# Mutations in an antibody Fv against 8-oxo-dGTP diphosphatase

The target was 8-oxo-dGTP diphosphatase from Bacillaceae.

Target sequence (residues unprefixed): MKGEAPVELWDIHDQKRRKTGQTVERGRPMAAGEYHIVVHVWIKNSRGEVFVTKRAPEKHFGGYWEGTGGSVTAGEDSYTGALREVKEEIGIDLQDASGSLEKSVCRAEFQDFMDVWVFQHDFKEEAVVLQQGEVREGRWVTRQELEAMVGENRLVPTLSYVQELF

Starting Fv (heavy chain H:, light chain L:, each numbered sequentially): VH: EVQLQESGPSLVKPSQTLSLTCSVTGDSIKNQHASWIRKFPGNKLEYMGYINYDDETYYHPSLKSRISITRDTSKNQYYLQLNSVTTEDTATYYCARGLLEYWGQGTSVTVSS VL: DIVLTQSPATLSVTPGDSVSLSCRASQSVGAYLHWYQQKSHESPRLLIKYASQSVSGIPSRFSGSGSGTDFTLSINSVETEDFGMYFCQQDKKLPLTFGGGTKLEIK

Modelled complex:
Amino acid sequence: MKGEAPVELWDIHDQKRRKTGQTVERGRPMAAGEYHIVVHVWIKNSRGEVFVTKRAPEKHFGGYWEGTGGSVTAGEDSYTGALREVKEEIGIDLQDASGSLEKSVCRAEFQDFMDVWVFQHDFKEEAVVLQQGEVREGRWVTRQELEAMVGENRLVPTLSYVQELF
Amino acid sequence: EVQLQESGPSLVKPSQTLSLTCSVTGDSIKNQHASWIRKFPGNKLEYMGYINYDDETYYHPSLKSRISITRDTSKNQYYLQLNSVTTEDTATYYCARGLLEYWGQGTSVTVSS
Amino acid sequence: DIVLTQSPATLSVTPGDSVSLSCRASQSVGAYLHWYQQKSHESPRLLIKYASQSVSGIPSRFSGSGSGTDFTLSINSVETEDFGMYFCQQDKKLPLTFGGGTKLEIK
């Protein structure tokens, strides 16, 4: 029932996003003024559709939709973390895809810097390999469908920025 | 505006099944996420589980063997079944919408012989 | 399960006083901590979301602070309508959990 999770370490950053040289284990409290980096990754295809993933029911916000993402681990930069999270969650390799950092914001309440990446990449839904226990479903949606998802409370609530992005 | 109202028996005997209904007015439940929560005597709250807009569910591990959450979008209702109840299931039961921003008024259930 | 410990259990005050209610999590919940009020014979009402974000329709005398494991709900100049139960709730991990509550009562 209870499994051992791998130890995930985060590089600690100060308010100006400088690495302090210290790390923290995921789930441990950070002191005031300490931050980690989180990536949100969105993939667009040549038809202008956006790839969204449904969170596994065991996770907080289970059944809600999002892009792909997670915490940047110790020793990697934001871009590397973005590629790793996409590969882990949906099995897609973005190494050769065109990607850009569209938004970076300090969220003091969450003690993080949120980096929003947008990649251009074509792939069929059949090529996706979903990470068990993390992602329940993935699919392409049009911009209009994505906007409807926001209005119908289907997206994870912390993704309100998506209306500004697309 | 949006209102949730729980209903069902106020008294259930041990070993029976508790069945509750959450009736929603003011909005459709078709695209909504809903939860059941109960408050024990002494004000302790326990999250029981949820049902998503596509009928996927999550159940608290301590209840998983005897709980069922369902819905009927044509009636705009959610349902809770809790099997094999004991006196420890005596509580006020609430349904709540979304990320628990809207709660029903609650229905008090006593499990007693 | 993430345990939320609220203190004090009961807080007796006079209208006009300013008060702080504490919630401590057994492990970090980041900012995924919310505050509810429940008056007698009423349903819970969301007061503060994500540790410190305001909720539409809630008086500005309510504010929240904290992150990680230590959180505070502050009520500036308590009004008679504020007496009742206050709960914190986390949604960082399932199952969602609630604090044991703080009863705010008239002195």

All structures and mutation effects described here were predicted by computation, and none was measured in an experiment.

1. With H:N52H, in CDR-H2, the modelled interface deteriorated sharply. The asparagine had only grazed K54 and G63 of the target, and with histidine the complex could not be modelled reliably. The larger ring may have been hard to accommodate, but there were no dependable contacts to confirm this. The starting design remained the incumbent.

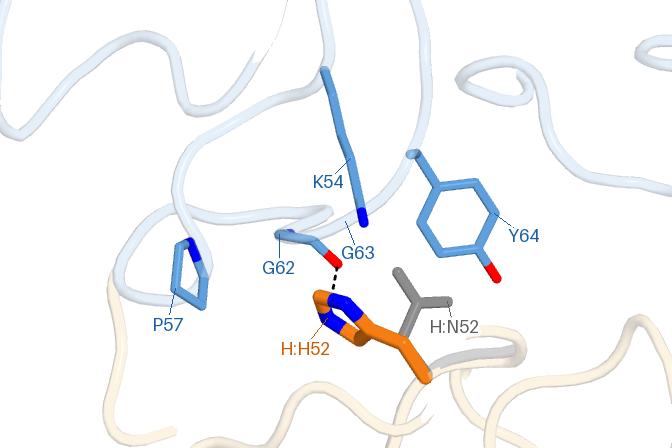
H:N52H is shown near target K54, P57, G62, G63 and Y64, with the old side chain in gray, the new one in orange and target residues in blue. These views use one predicted model apiece and draw its polar contacts as dashes; some don't hold up in repeat predictions, and the text doesn't count them.

2. H:Y50H, also in CDR-H2, left the modelled interface about the same. The tyrosine had hydrogen-bonded to the backbone of P57 and G62 and rested against G62, whereas the shorter histidine made no lasting contact. Packing of H:E56 against R136 and of L:L94 against K59 also disappeared. A new hydrogen bond from L:Q53 to E109 may have offset these losses. The mutation was not kept.

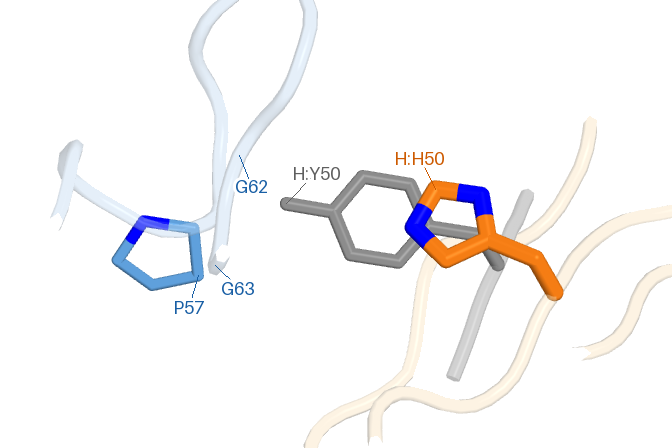
H:Y50H is shown with target P57, G62 and G63.

3. L:A31Y, in CDR-L1, caused a large deterioration and was dropped. The alanine methyl group had sat against E109 and F110, while the tyrosine variant gave no trustworthy binding geometry. A space that suited alanine was probably too tight for an aromatic ring.

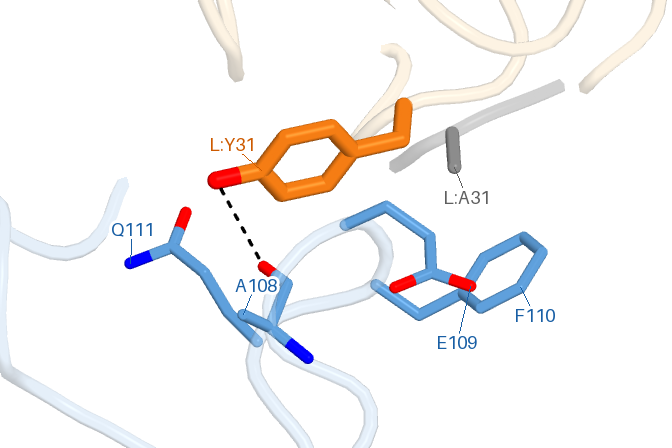
L:A31Y is shown with target A108, E109, F110 and Q111.

4. H:H33V, in CDR-H1, made the modelled interface deteriorate, so the incumbent stood. The histidine had lain against Y64, and with valine the placement of the Fv became uncertain. A short, branched side chain may have been a poor substitute for contact between rings.

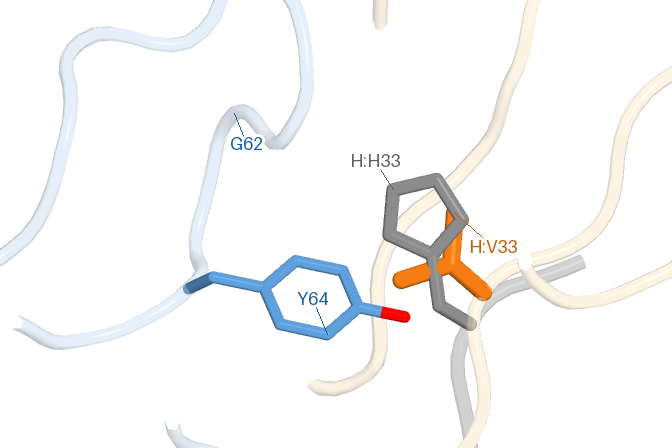
H:H33V is shown beside target G62 and Y64.

5. With L:L94M, in CDR-L3, the modelled interface improved. Leucine had touched E58, K59 and H60; methionine kept only the E58 contact, while H:E56 gained packing against P57. The flexible, unbranched methionine may have let this target loop settle better against both chains, although the contacts did not establish that. This variant became the incumbent.

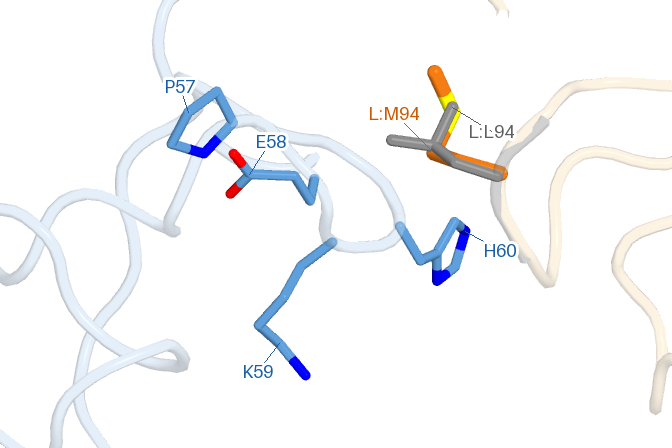
L:L94M is shown along target P57, E58, K59 and H60.

6. L:G30S/L:K92L, in CDR-L1 and CDR-L3, improved the modelled interface greatly. Glycine had only brushed E109, whereas serine hydrogen-bonded to the F110 backbone, and framework residue L:S67 gained a hydrogen bond to the E109 backbone. At L:92, lysine and leucine alike made only marginal contact with H60. The new hydrogen bonds offered the most visible explanation, but removing the lysine charge could also have mattered, and neither mutation was tested alone. Both were carried forward.

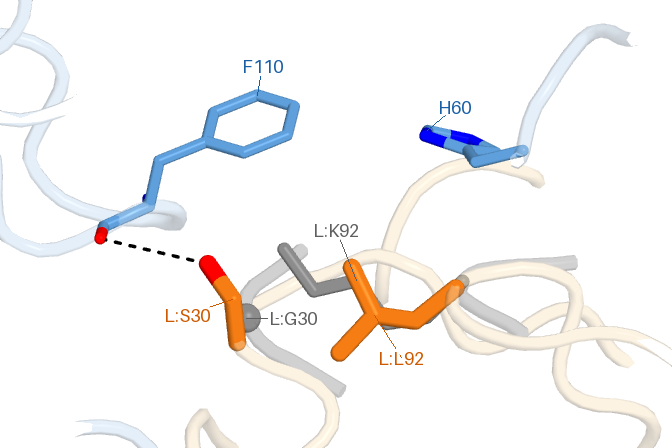
L:G30S/L:K92L is shown with target H60 and F110.

7. L:M94I led to a deterioration of the modelled interface. Isoleucine kept the E58 contact and added K59, but L:S28 no longer packed against G27, nor L:S67 against Q111. As with leucine, touching more of the local loop did not make a better design, perhaps because a branched side chain here shifted the seating of the light chain. Methionine was retained.

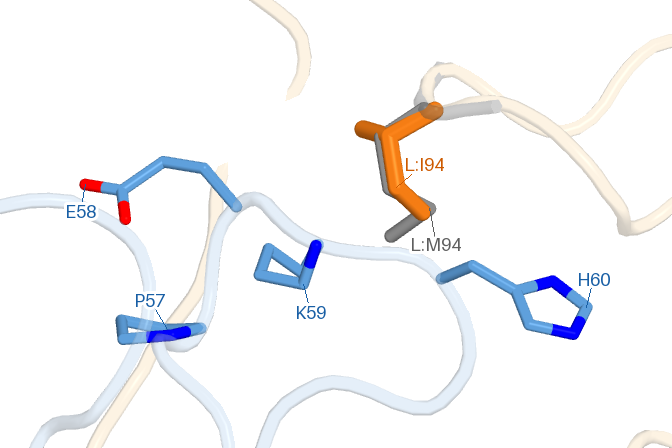
L:M94I is shown with target P57, E58, K59 and H60.

8. On introducing L:S30V, the modelled interface deteriorated. Valine lay against F110 but had no hydroxyl to replace the serine's hydrogen bond to that residue's backbone. Nearby, L:S28 gained contact with P29 while losing its packing and backbone hydrogen bond with G27. This suggested that a small polar group suited L:30 better than a hydrophobic one, and serine stayed.

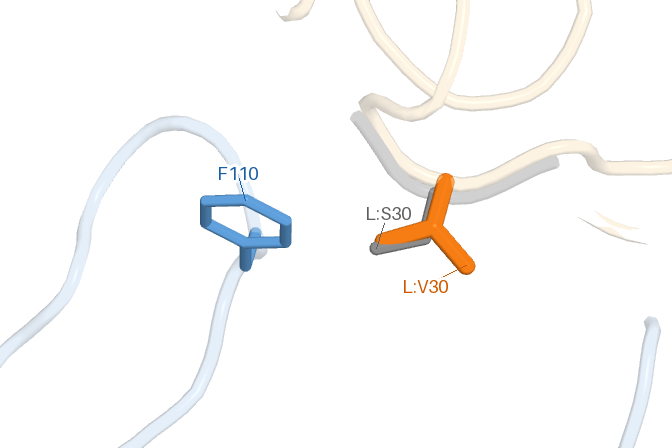
L:S30V is shown next to target F110.

9. L:L96Q, in CDR-L3, improved the modelled interface. Neither leucine nor glutamine touched the target consistently, so direct contacts did not explain the result. This position often lies where the heavy and light domains meet, making an indirect effect on loop shape or domain pairing possible. The mutation joined the incumbent.

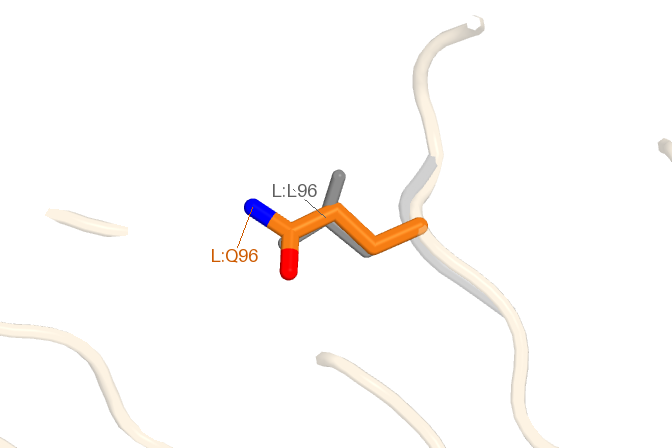
L:L96Q is shown with no target residue near enough to be drawn.

10. The variant L:S30R/L:L92Y showed a steep deterioration and was discarded. Arginine gave up the hydrogen bond to the F110 backbone for a salt bridge with D112, but also brought its positive charge close to R107. L:L92 had by now settled against H60 in the incumbent, whereas tyrosine hardly met it. L:S28 also lost packing against G27 and R28. Charge repulsion and added bulk may have outweighed the salt bridge, though the share of each mutation was unresolved.

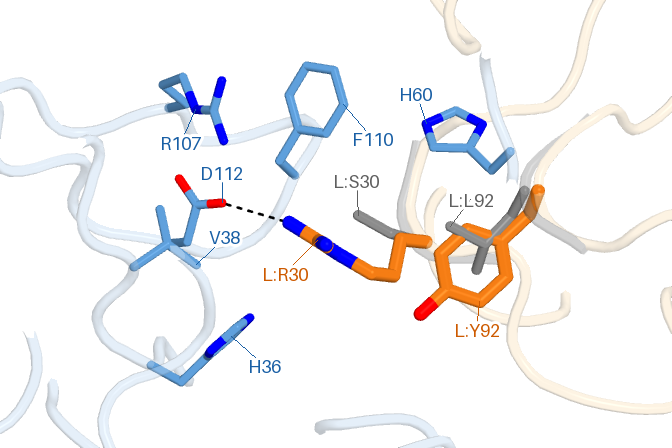
L:S30R/L:L92Y is shown with target H36, V38, H60, R107, F110 and D112.

11. With H:L99F, in CDR-H3, the modelled interface deteriorated. Phenylalanine met the same hydrophobic patch as leucine, formed by F61, Y64 and P157, while L:S28 lost its packing against target R28. Leucine probably filled the patch adequately already, so the larger, rigid ring may have displaced the Fv without finding new partners. The incumbent kept leucine.

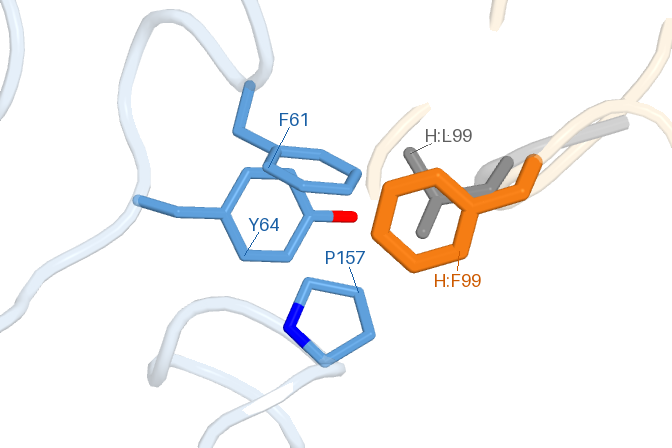
H:L99F is shown against target F61, Y64 and P157.

12. L:S52N/L:L92F made the modelled interface deteriorate, and neither mutation was adopted. At L:52, in CDR-L2, asparagine skimmed E109 much as serine had. At L:92, leucine's packing against H60 gave way to a hydrogen bond from the phenylalanine backbone. Packing was also lost between H:E56 and R136 and between L:S28 and R28. An aromatic ring at L:92 may have fitted poorly, but here, as with tyrosine, a second mutation obscured the cause.

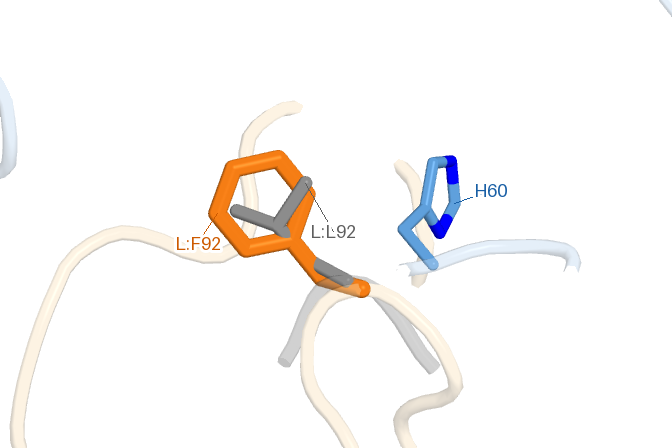
L:L92F is shown beside target H60.

13. H:N52Y/H:D54Q, both in CDR-H2, produced a large deterioration. In the incumbent, H:N52 now lay against G63 and hydrogen-bonded to its backbone. Tyrosine instead contacted G63 and Y64 and bonded to the N153 backbone, while glutamine lost the aspartate's salt bridge and scarcely reached K54. The hydrogen bonds from H:N31 to R154 and from H:Y53 to W65 vanished, as did H:Y50 packing against P57. The lost charge pair and crowding at H:52 were both plausible causes, the latter consistent with H:N52H. The incumbent was unchanged.

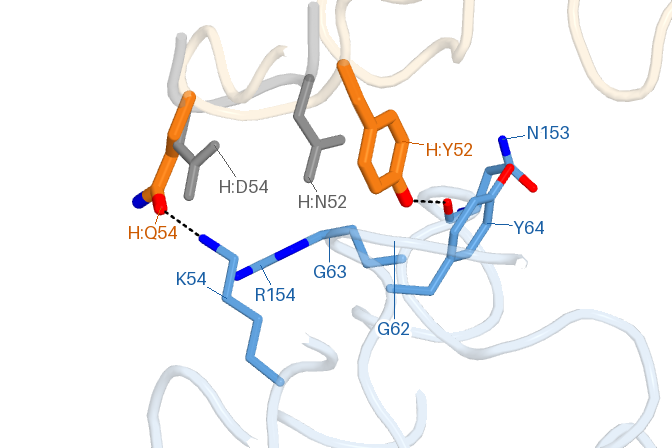
H:N52Y/H:D54Q is shown with target K54, G62, G63, Y64, N153 and R154.

14. L:S52A made no appreciable difference to the modelled interface and was not taken forward. Serine had been at the edge of contact with E109, and alanine had no persistent partner, suggesting that the hydroxyl contributed little. H:E56 lost its packing against R136 without evident cost.

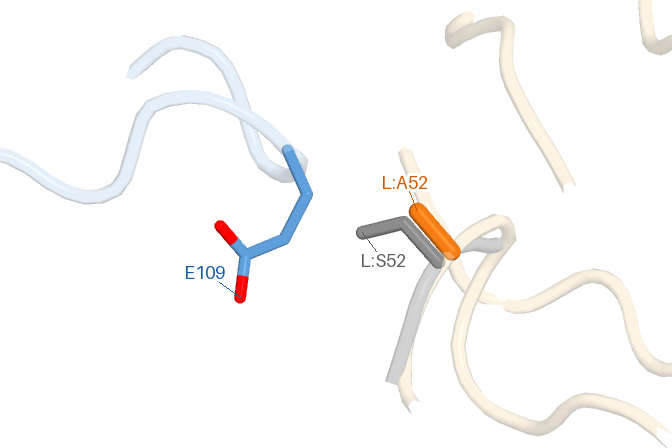
L:S52A is shown near target E109.

15. After L:Q27F, in CDR-L1, the modelled interface was essentially unchanged. Both side chains made only glancing contact with G27, so the added hydrophobic surface apparently found little to cover. Elsewhere, L:Y50 lost packing against F61. The incumbent kept glutamine.

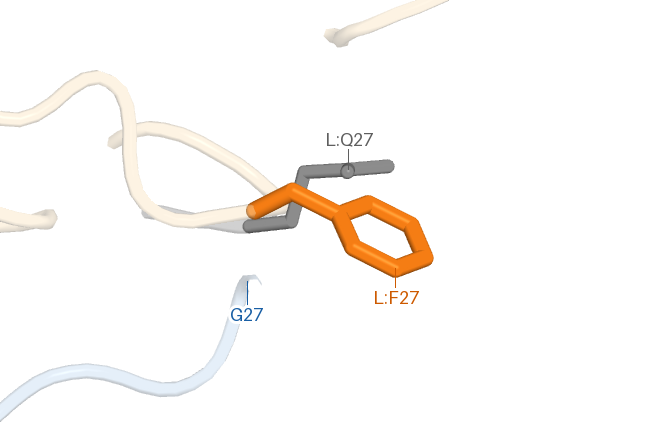
L:Q27F is shown near target G27.

The best design was variant 9, carrying L:G30S/L:K92L/L:L94M/L:L96Q with the heavy chain unaltered. Its modelled interface was greatly improved over the start and was predicted with confidence.

Final Fv: VH: EVQLQESGPSLVKPSQTLSLTCSVTGDSIKNQHASWIRKFPGNKLEYMGYINYDDETYYHPSLKSRISITRDTSKNQYYLQLNSVTTEDTATYYCARGLLEYWGQGTSVTVSS VL: DIVLTQSPATLSVTPGDSVSLSCRASQSVSAYLHWYQQKSHESPRLLIKYASQSVSGIPSRFSGSGSGTDFTLSINSVETEDFGMYFCQQDLKMPQTFGGGTKLEIK

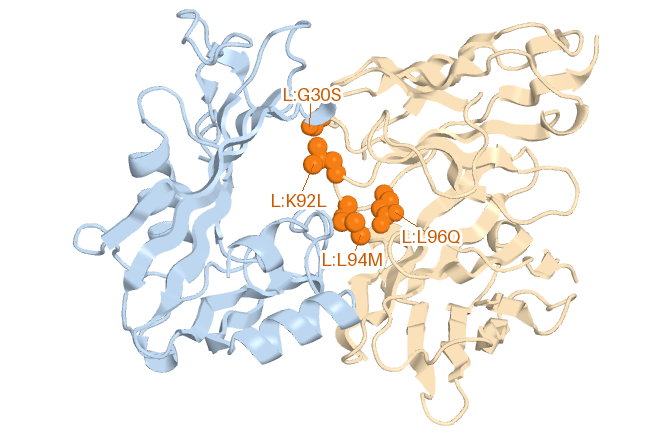
The whole final complex is shown with the target in pale blue, the binder in pale orange and the side chains that differ from the start as orange spheres.

On the heavy chain, the predictions favored leucine at H:99 against F61, Y64 and P157, histidine at H:33 against Y64, and a compact asparagine at H:52 beside G63. Acidic H:D54 and H:E56 paired with K54, and H:E56 also with R136, while H:N31 and H:Y53 hydrogen-bonded to R154 and W65, respectively. None of these last four positions was mutated alone.

On the light chain, the predictions favored small residues facing E109 and F110: a hydrogen-bonding serine at L:30 and alanine at L:31. They also favored flexible methionine at L:94 near E58 and, for reasons unclear, glutamine at L:96. L:Y32, L:D91 and L:L92 engaged H60, while L:S28 and L:S67 held contacts around G27 and Q111 that several poorer variants weakened.

The changes predicted to be unfavorable were rings at H:52, H:99 and L:31, valine at H:33 or L:30, and branched side chains at L:94. Arginine at L:30, aromatics at L:92 and loss of the H:54 charge were also suspect, though seen only in paired mutations. H:Y50H, L:S52A and L:Q27F were tolerated without predicted benefit.